# Replacements in a nanobody against the Still life WH1 domain

The starting design was a 118-residue nanobody (VHH) with no reliably predicted way of sitting on its target, the WH1 domain of Drosophila melanogaster protein still life, isoform SIF type 1. All structures and binding outcomes here were computed, and none was checked by experiment.

Target sequence: RRDGHLLSSFRLWAEVFHVSASGAGTVKWQQVSEDLVPVNITCIQDSPECIFHITAYNSQVDKILDVRLVQPGTRIGQASECFVYWKDPMTNDTWGLNFTSPIDAKQFRECCSPSFKFS

Starting nanobody: QVQLVESGGGLVQPGGSLRLSCAASGFTLSEFGMIWVRQAPGKGPEWIAYIRYGISLLRDDSTKGRFTISRDNAKNTLYLQMTSLKPEDTALYYCARRMQPGGDDSYRGPGTQVTVSS

Modelled complex:
């Protein structure tokens, strides 16, 4: 536990986007959620590397996001104040989350950072 | 130029009702997802209602069934109907257009203040 809260699991609301692995060419985001969905972020390992299990379900309870984000080593990009993305090294797919506010996007980046407790 | 202008806020007694309006210009409101967000003093923004095409979603853990989102496409206007208002609902309420990746996500209105107090 990194800060004494129940931060082993978070829920942040977002629209979920995906780009499948491809060769050189135009990257086009596909929205895989039709609405806002709760995105669950669970720290499942904190040593030797931090592993975050990121899951989401649509309204029909189909799993639309199920990835592991490993830190250090995963670059989390930002396409707008509310939109963060990262590449899954196992599949080479890129996932994006369009949060409801810049504060939630910042929280995602900070909570998935190895330096979270020290910022 | 994209604009969103909220209205309908004000001072209301606990248990009262308000209907907030969000007038959109510079784009066709029905082609985008739209969201109502509130921000109370000293707190972070909290989404409360979302609508896209024929699908609406309310944040029931916060609103407990007291709010309804709707739109009037002929007037290009989004609505938030609020009932059974409580002091906890006091906040700045604003609407926003949901953006696709790479879009300008500063498309929100200035907001309308709702104050629930006896």
């Amino acid at each position: 536990r990194r800060d004494g809260h129940l931060l082993s699991s978070f829920r942040l609301w977002a629209e979920v986007f995906h780009v499948s692995a491809s060769g050189a060419g135009t990257v086009k985001w596909q929205q895989v959620s039709e609405d806002l969905v709760p995105v669950n972020i669970t720290c499942i390992q904190d040593s030797p590397e931090c592993i975050f299990h990121i899951t989401a379900y649509n309204s029909q309870v189909d799993k639309i996001l199920d990835v592991r984000l490993v830190q250090p080593g995963t670059r989390i990009g930002q396409a707008s104040e509310c939109f963060v993305y990262w590449k899954d090294p196992m599949t080479n797919d890129t996932w994006g989350l369009n949060f409801t506010s810049p504060i939630d996007a910042k929280q995602f980046r900070e909570c998935c950072s190895p330096s979270f407790k020290f910022s | 130029q994209v604009q969103l202008v909220e209205s309908g806020g004000g001072l209301v007694q606990p248990g009262g009702s308000l209907r907030l309006s969000c007038a959109a210009s510079g784009f066709t409101l029905s082609e985008f997802g739209m969201i109502w967000v509130r921000q109370a003093p000293g707190k972070g923004p909290e989404w409360i209602a979302y609508i896209r095409y024929g699908i609406s979603l309310l944040r029931d853990d916060s609103t407990k069934g007291r709010f309804t989102i709707s739109r009037d496409n002929a007037k290009n206007t989004l609505y938030l109907q609020m009932t059974s208002l409580k002091p906890e609902d006091t906040a700045l309420y604003y609407c926003a257009r949901r953006m696709q990746p790479g879009g300008d996500d500063s498309y929100r209105g200035p907001g309308t203040q709702v104050t629930v107090s006896s």

Residues are numbered sequentially along each chain, without an antibody numbering scheme. Each design was built on and compared with the parent sequence, meaning the best one up to that point. Replacements always refer to the binder.

## G103->E

The model suggested that G103->E, in CDR3, left affinity about where it was. The new glutamate only grazed target A79 and S80, apparently too little to anchor the binder. The starting design remained the parent sequence.

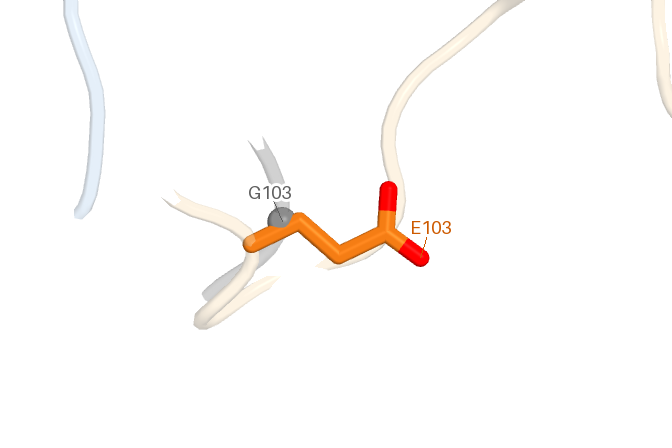
G103->E is shown with the old residue gray and the new one orange; target residues, blue in close-ups, are too distant to be drawn here. Dashes in these pictures mark polar contacts in a single prediction; the text goes by what most predictions agree on, which may be fewer bonds.

## Q100->D

Q100->D weakened predicted binding to the target. It put a shorter, negatively charged side chain in place of a neutral amide in CDR3. Neither version had a dependable placement, so contacts could not explain the loss, and the replacement was dropped.

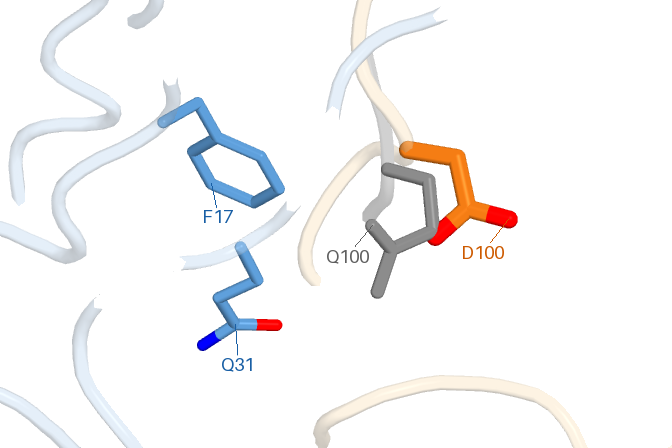
Q100->D is shown with target F17 and Q31.

## R98->M

What R98->M did, basically, was leave predicted binding as it was. Exchanging this CDR3 arginine for a flexible, nonpolar methionine still gave the binder no settled position. The parent sequence stayed the same.

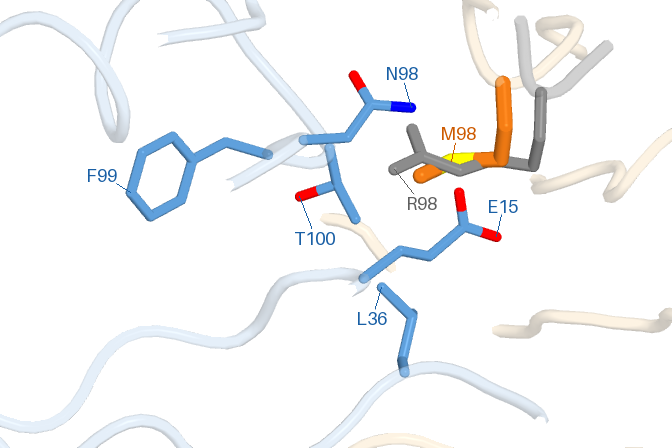
R98->M is shown with target E15, L36, N98, F99 and T100.

## I55->K + R98->M + S106->Y

Per the predictions, I55->K + R98->M + S106->Y appeared to boost binding greatly. The binder now took up a defined position. In CDR2, K55 formed salt bridges with the acidic target loop residues E34 and D35. In CDR3, M98 lay against target E15, N98 and T100, while Y106 rested on target E81, C82 and P102.

A tyrosine ring can cover much more surface than serine, and methionine can adapt to an uneven patch. Since R98->M alone had changed little, the gain probably needed at least one of its partners, but this design could not divide the credit. All three were carried into the new parent sequence.

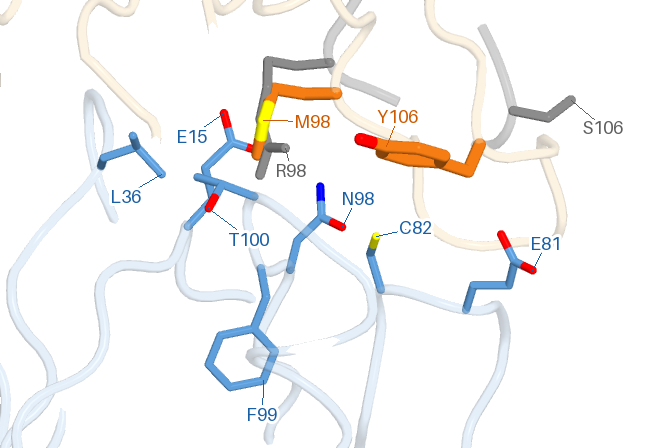
R98->M and S106->Y are shown with target residues including E15, E81, C82, N98 and T100.

## Q100->D on the new parent sequence

When introduced into this binder, Q100->D improved predicted binding. Neither glutamine nor aspartate kept a consistent contact with the target, but the neighbouring residues shifted. Binder M98 reached target L36, and binder M99 exchanged target C82 for A79 and F83.

The aspartate may therefore have acted indirectly, through the shape of CDR3. The same replacement had been unfavourable in the starting design, which shows how much an outcome can depend on the surrounding sequence. D100 joined the parent sequence.

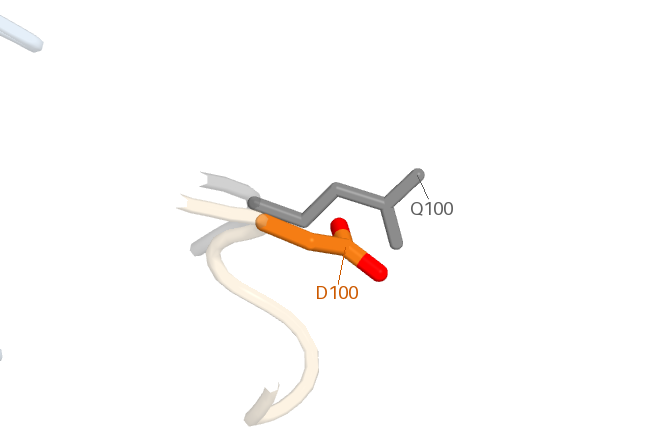
Q100->D is shown with no target residue near enough to be drawn.

## I35->Q + K55->D + Y106->M

The model suggested that I35->Q + K55->D + Y106->M left affinity far lower than before. In the parent sequence, I35 in CDR1 had touched target T100, and binder K55 had paired with target E34. Binder Y106 had covered target C82 and P102 while hydrogen bonding to the backbone of target T100.

Afterwards, the binder could no longer be placed reliably. A nonpolar contact had turned polar, a negative charge had been put where an acidic loop lay, and the tyrosine ring and hydroxyl were gone. Any of these could have contributed, and none was kept.

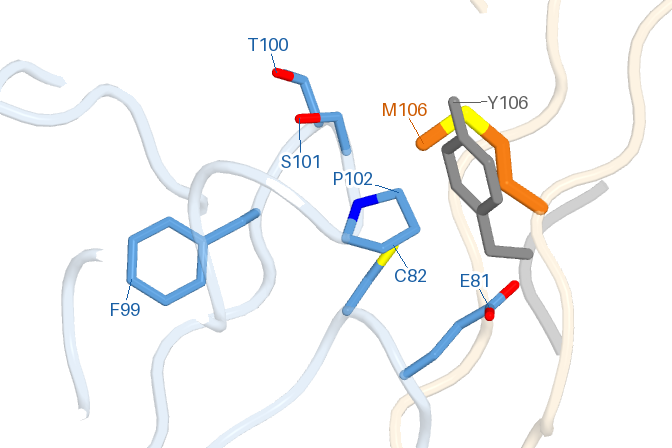
Y106->M is shown with target E81, C82 and F99 through P102.

## Y106->S

Y106->S weakened modelled binding to the target. The restored serine only brushed target C82, losing the tyrosine's contact with target P102 and its hydrogen bond to the backbone of target T100. A new contact between binder M99 and target N98 did not make up for this.

This reversal isolated a contribution from Y106, probably because its ring both covered the target loops and reached far enough to place a hydrogen bond. Tyrosine was retained.

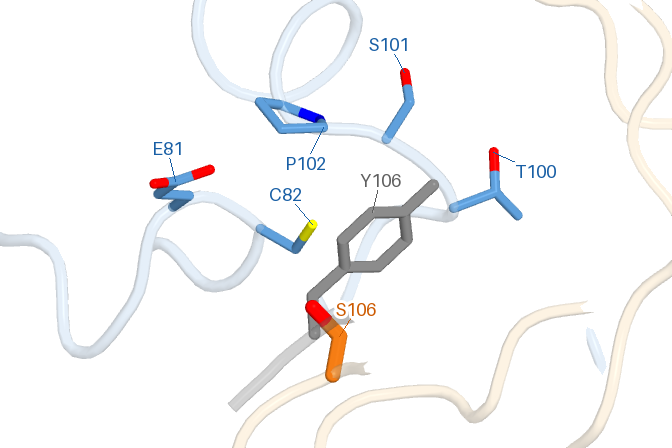
Y106->S is shown with target E81, C82, T100, S101 and P102.

## Y50->R

What Y50->R did was reduce predicted binding sharply. The CDR2 tyrosine had hydrogen bonded to target E15 and fitted against target E15, D35 and L36. Arginine formed salt bridges with E15 and D35, but kept close packing only with D35.

Elsewhere, binder K55 lost its salt bridge to target E34, binder L57 left target L36, and binder R59 came near the like-charged target R11. Matching the local charge apparently could not repay the loss of the ring and the disturbance around it. Y50 stayed.

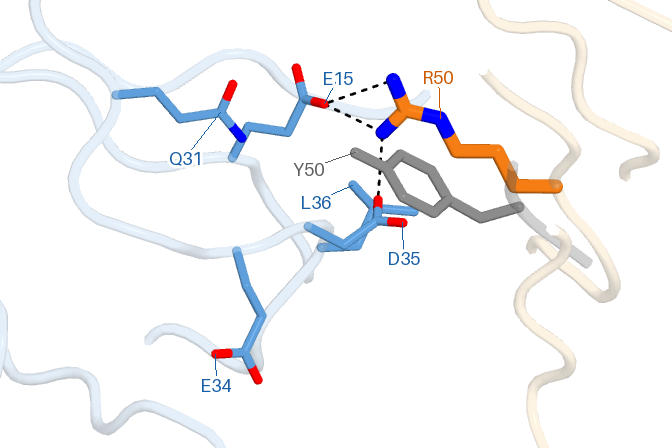
Y50->R is shown with target E15, Q31, E34, D35 and L36.

## P101->V

In the calculations, P101->V appeared to compromise binding. Both side chains sat against the aromatic target residues F17, W29 and F83, so the direct contacts did not explain the difference.

Further away, binder Y50 lost packing against target E15 and binder M98 lost target L36 and N98, although other contacts formed. Proline restricts the backbone, and may have held CDR3 in a shape that suited the wider interface. It was kept.

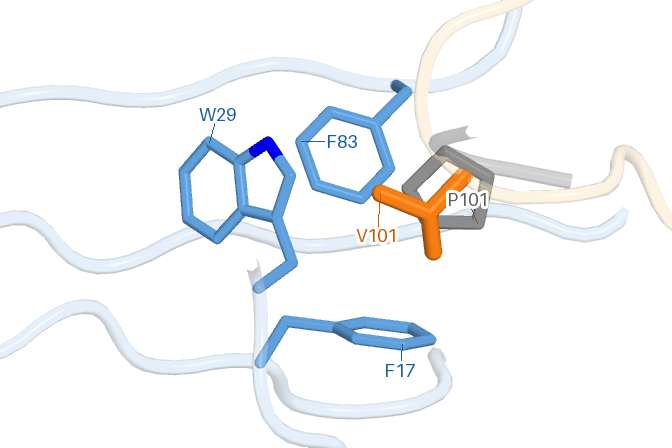
P101->V is shown with target F17, W29 and F83.

## M99->L

When introduced into CDR3, M99->L severely impaired predicted binding. Methionine had stretched across target strand residues A79, S80 and F83. Leucine kept the backbone hydrogen bond to target N98 but packed only against S80.

Binder K55 also lost its salt bridge, and target T100 lost both its contact with binder M98 and its hydrogen bond with binder Y106. Although similarly nonpolar, the branched leucine probably lacked the reach and flexibility this site needed. The replacement was discarded.

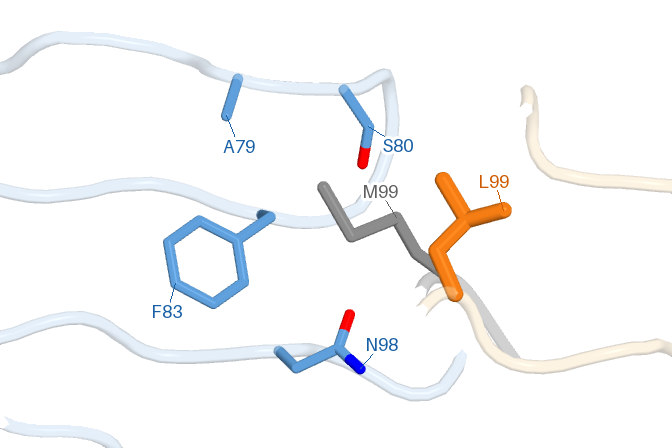
M99->L is shown with target A79, S80, F83 and N98.

## I35->H

The model suggested that I35->H left affinity much lower than before. Isoleucine had rested against target T100, whereas the histidine version had no trustworthy bound arrangement.

A more polar, flat ring may have fitted poorly where an aliphatic side chain had been. The earlier design containing glutamine here agreed with that reading, though it had carried other replacements too. I35 was retained.

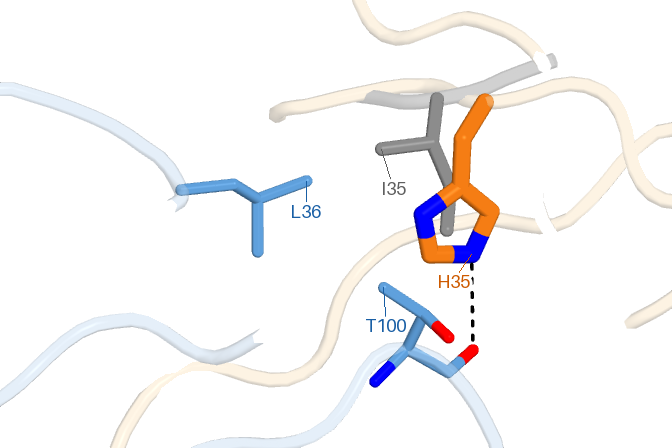
I35->H is shown with target L36 and T100.

## K55->I

K55->I left computed binding essentially unchanged. Isoleucine gave up the salt bridge to target E34 but still lay against that residue. Elsewhere, binder P45 and Y106 gained packing against target S101 and T100 respectively, while binder M98 lost target L36.

The salt bridge thus seemed dispensable in this setting, perhaps because charged groups pay for pairing by giving up contact with water. With no clear gain, the parent sequence kept K55.

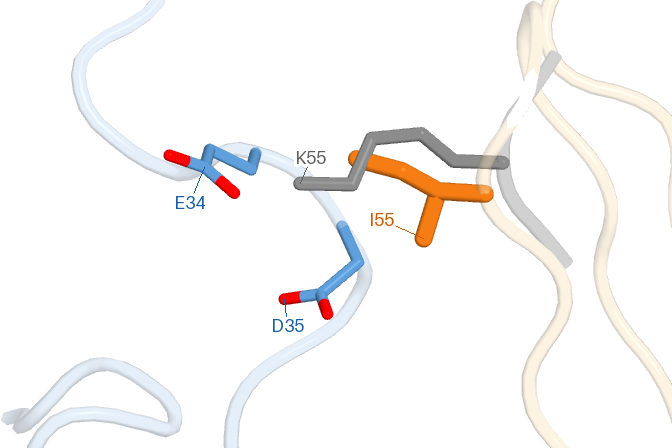
K55->I is shown with target E34 and D35.

## M98->R

What M98->R did, basically, was cut predicted binding by a large margin. Methionine had nestled among target E15, L36, N98 and T100. Arginine traded that packing for a salt bridge with target E15 and a hydrogen bond to the backbone of target F99.

Meanwhile, target E15 lost its hydrogen bond with binder Y50 and its salt bridge with binder R52, suggesting that arginine competed for a partner already in use. Methionine, neutral on its own in the starting design, seemed to matter once the surrounding interface had formed. It stayed.

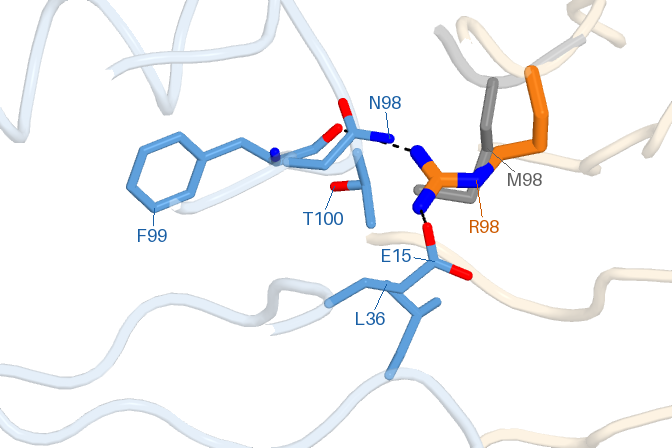
M98->R is shown with target E15, L36, N98, F99 and T100.

## G103->E on the current parent sequence

Per the predictions, G103->E appeared to boost binding. Glycine had made no lasting target contact, and glutamate only skimmed target A79 and S80. Binder M99, however, gained a backbone hydrogen bond to target S80 and contacts with target E81 and C82, while leaving target A79 and F83. Binder M98 lost target L36.

The benefit, absent in the starting design, plausibly came from a resettling of CDR3, though these mixed changes did not establish the cause. E103 was carried forward.

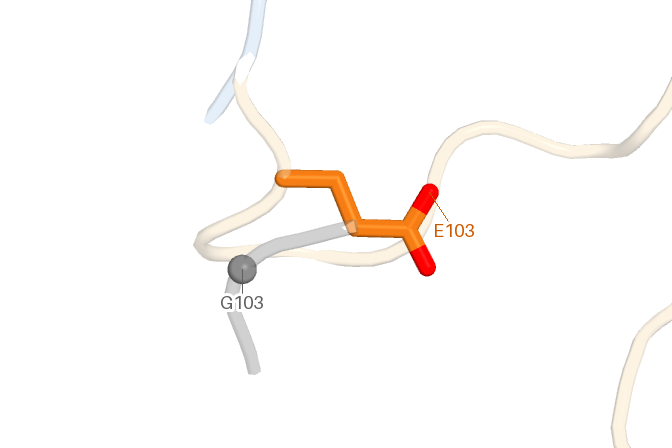
G103->E is shown with the old binder laid onto the new pose and no target residue near enough to be drawn.

## What this target wants from a binder

The best design overall carried I55->K + R98->M + Q100->D + G103->E + S106->Y. Its predicted binding was far better than that of the start, and its interface was modelled with confidence.

Final nanobody: QVQLVESGGGLVQPGGSLRLSCAASGFTLSEFGMIWVRQAPGKGPEWIAYIRYGKSLLRDDSTKGRFTISRDNAKNTLYLQMTSLKPEDTALYYCARMMDPGEDDYYRGPGTQVTVSS

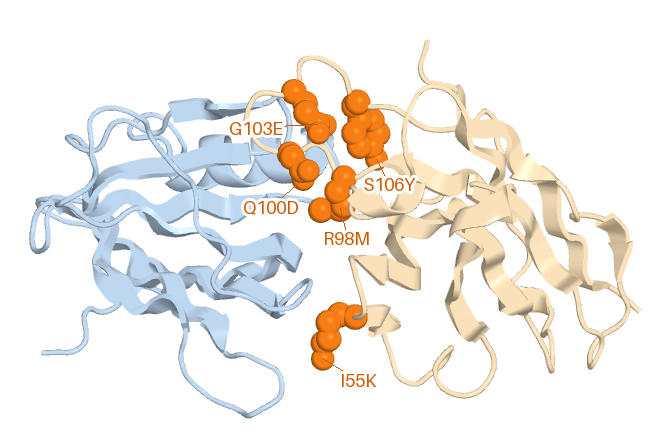
The whole final complex is shown with the target pale blue, the binder pale orange and the side chains that differ from the start as orange spheres.

In CDR3, the predictions favoured flexible, unbranched methionines at binder positions 98 and 99, the first against target E15, N98 and T100 and the second along target S80 to C82. They also favoured a rigid proline at 101 against target W29 and F83, and a tyrosine at 106 that combined packing with a hydrogen bond to the target backbone. Acidic residues at binder positions 100 and 103 helped only once the interface was established, probably indirectly, and D100 ended up near the like-charged target E15.

Outside CDR3, the predictions favoured aliphatic binder I35 against target T100 and aromatic binder Y50 across target E15, D35 and L36. Binder R52 paired with target E15, and binder W47 and L57 both met target L36, though these three were never varied. Binder position 55 accepted either lysine or isoleucine.

The replacements to avoid were arginine at binder positions 50 or 98, histidine at 35, leucine at 99, valine at 101 and serine at 106. Despite the acidic residues on this face of the target, the predictions favoured well-fitted packing over added salt bridges.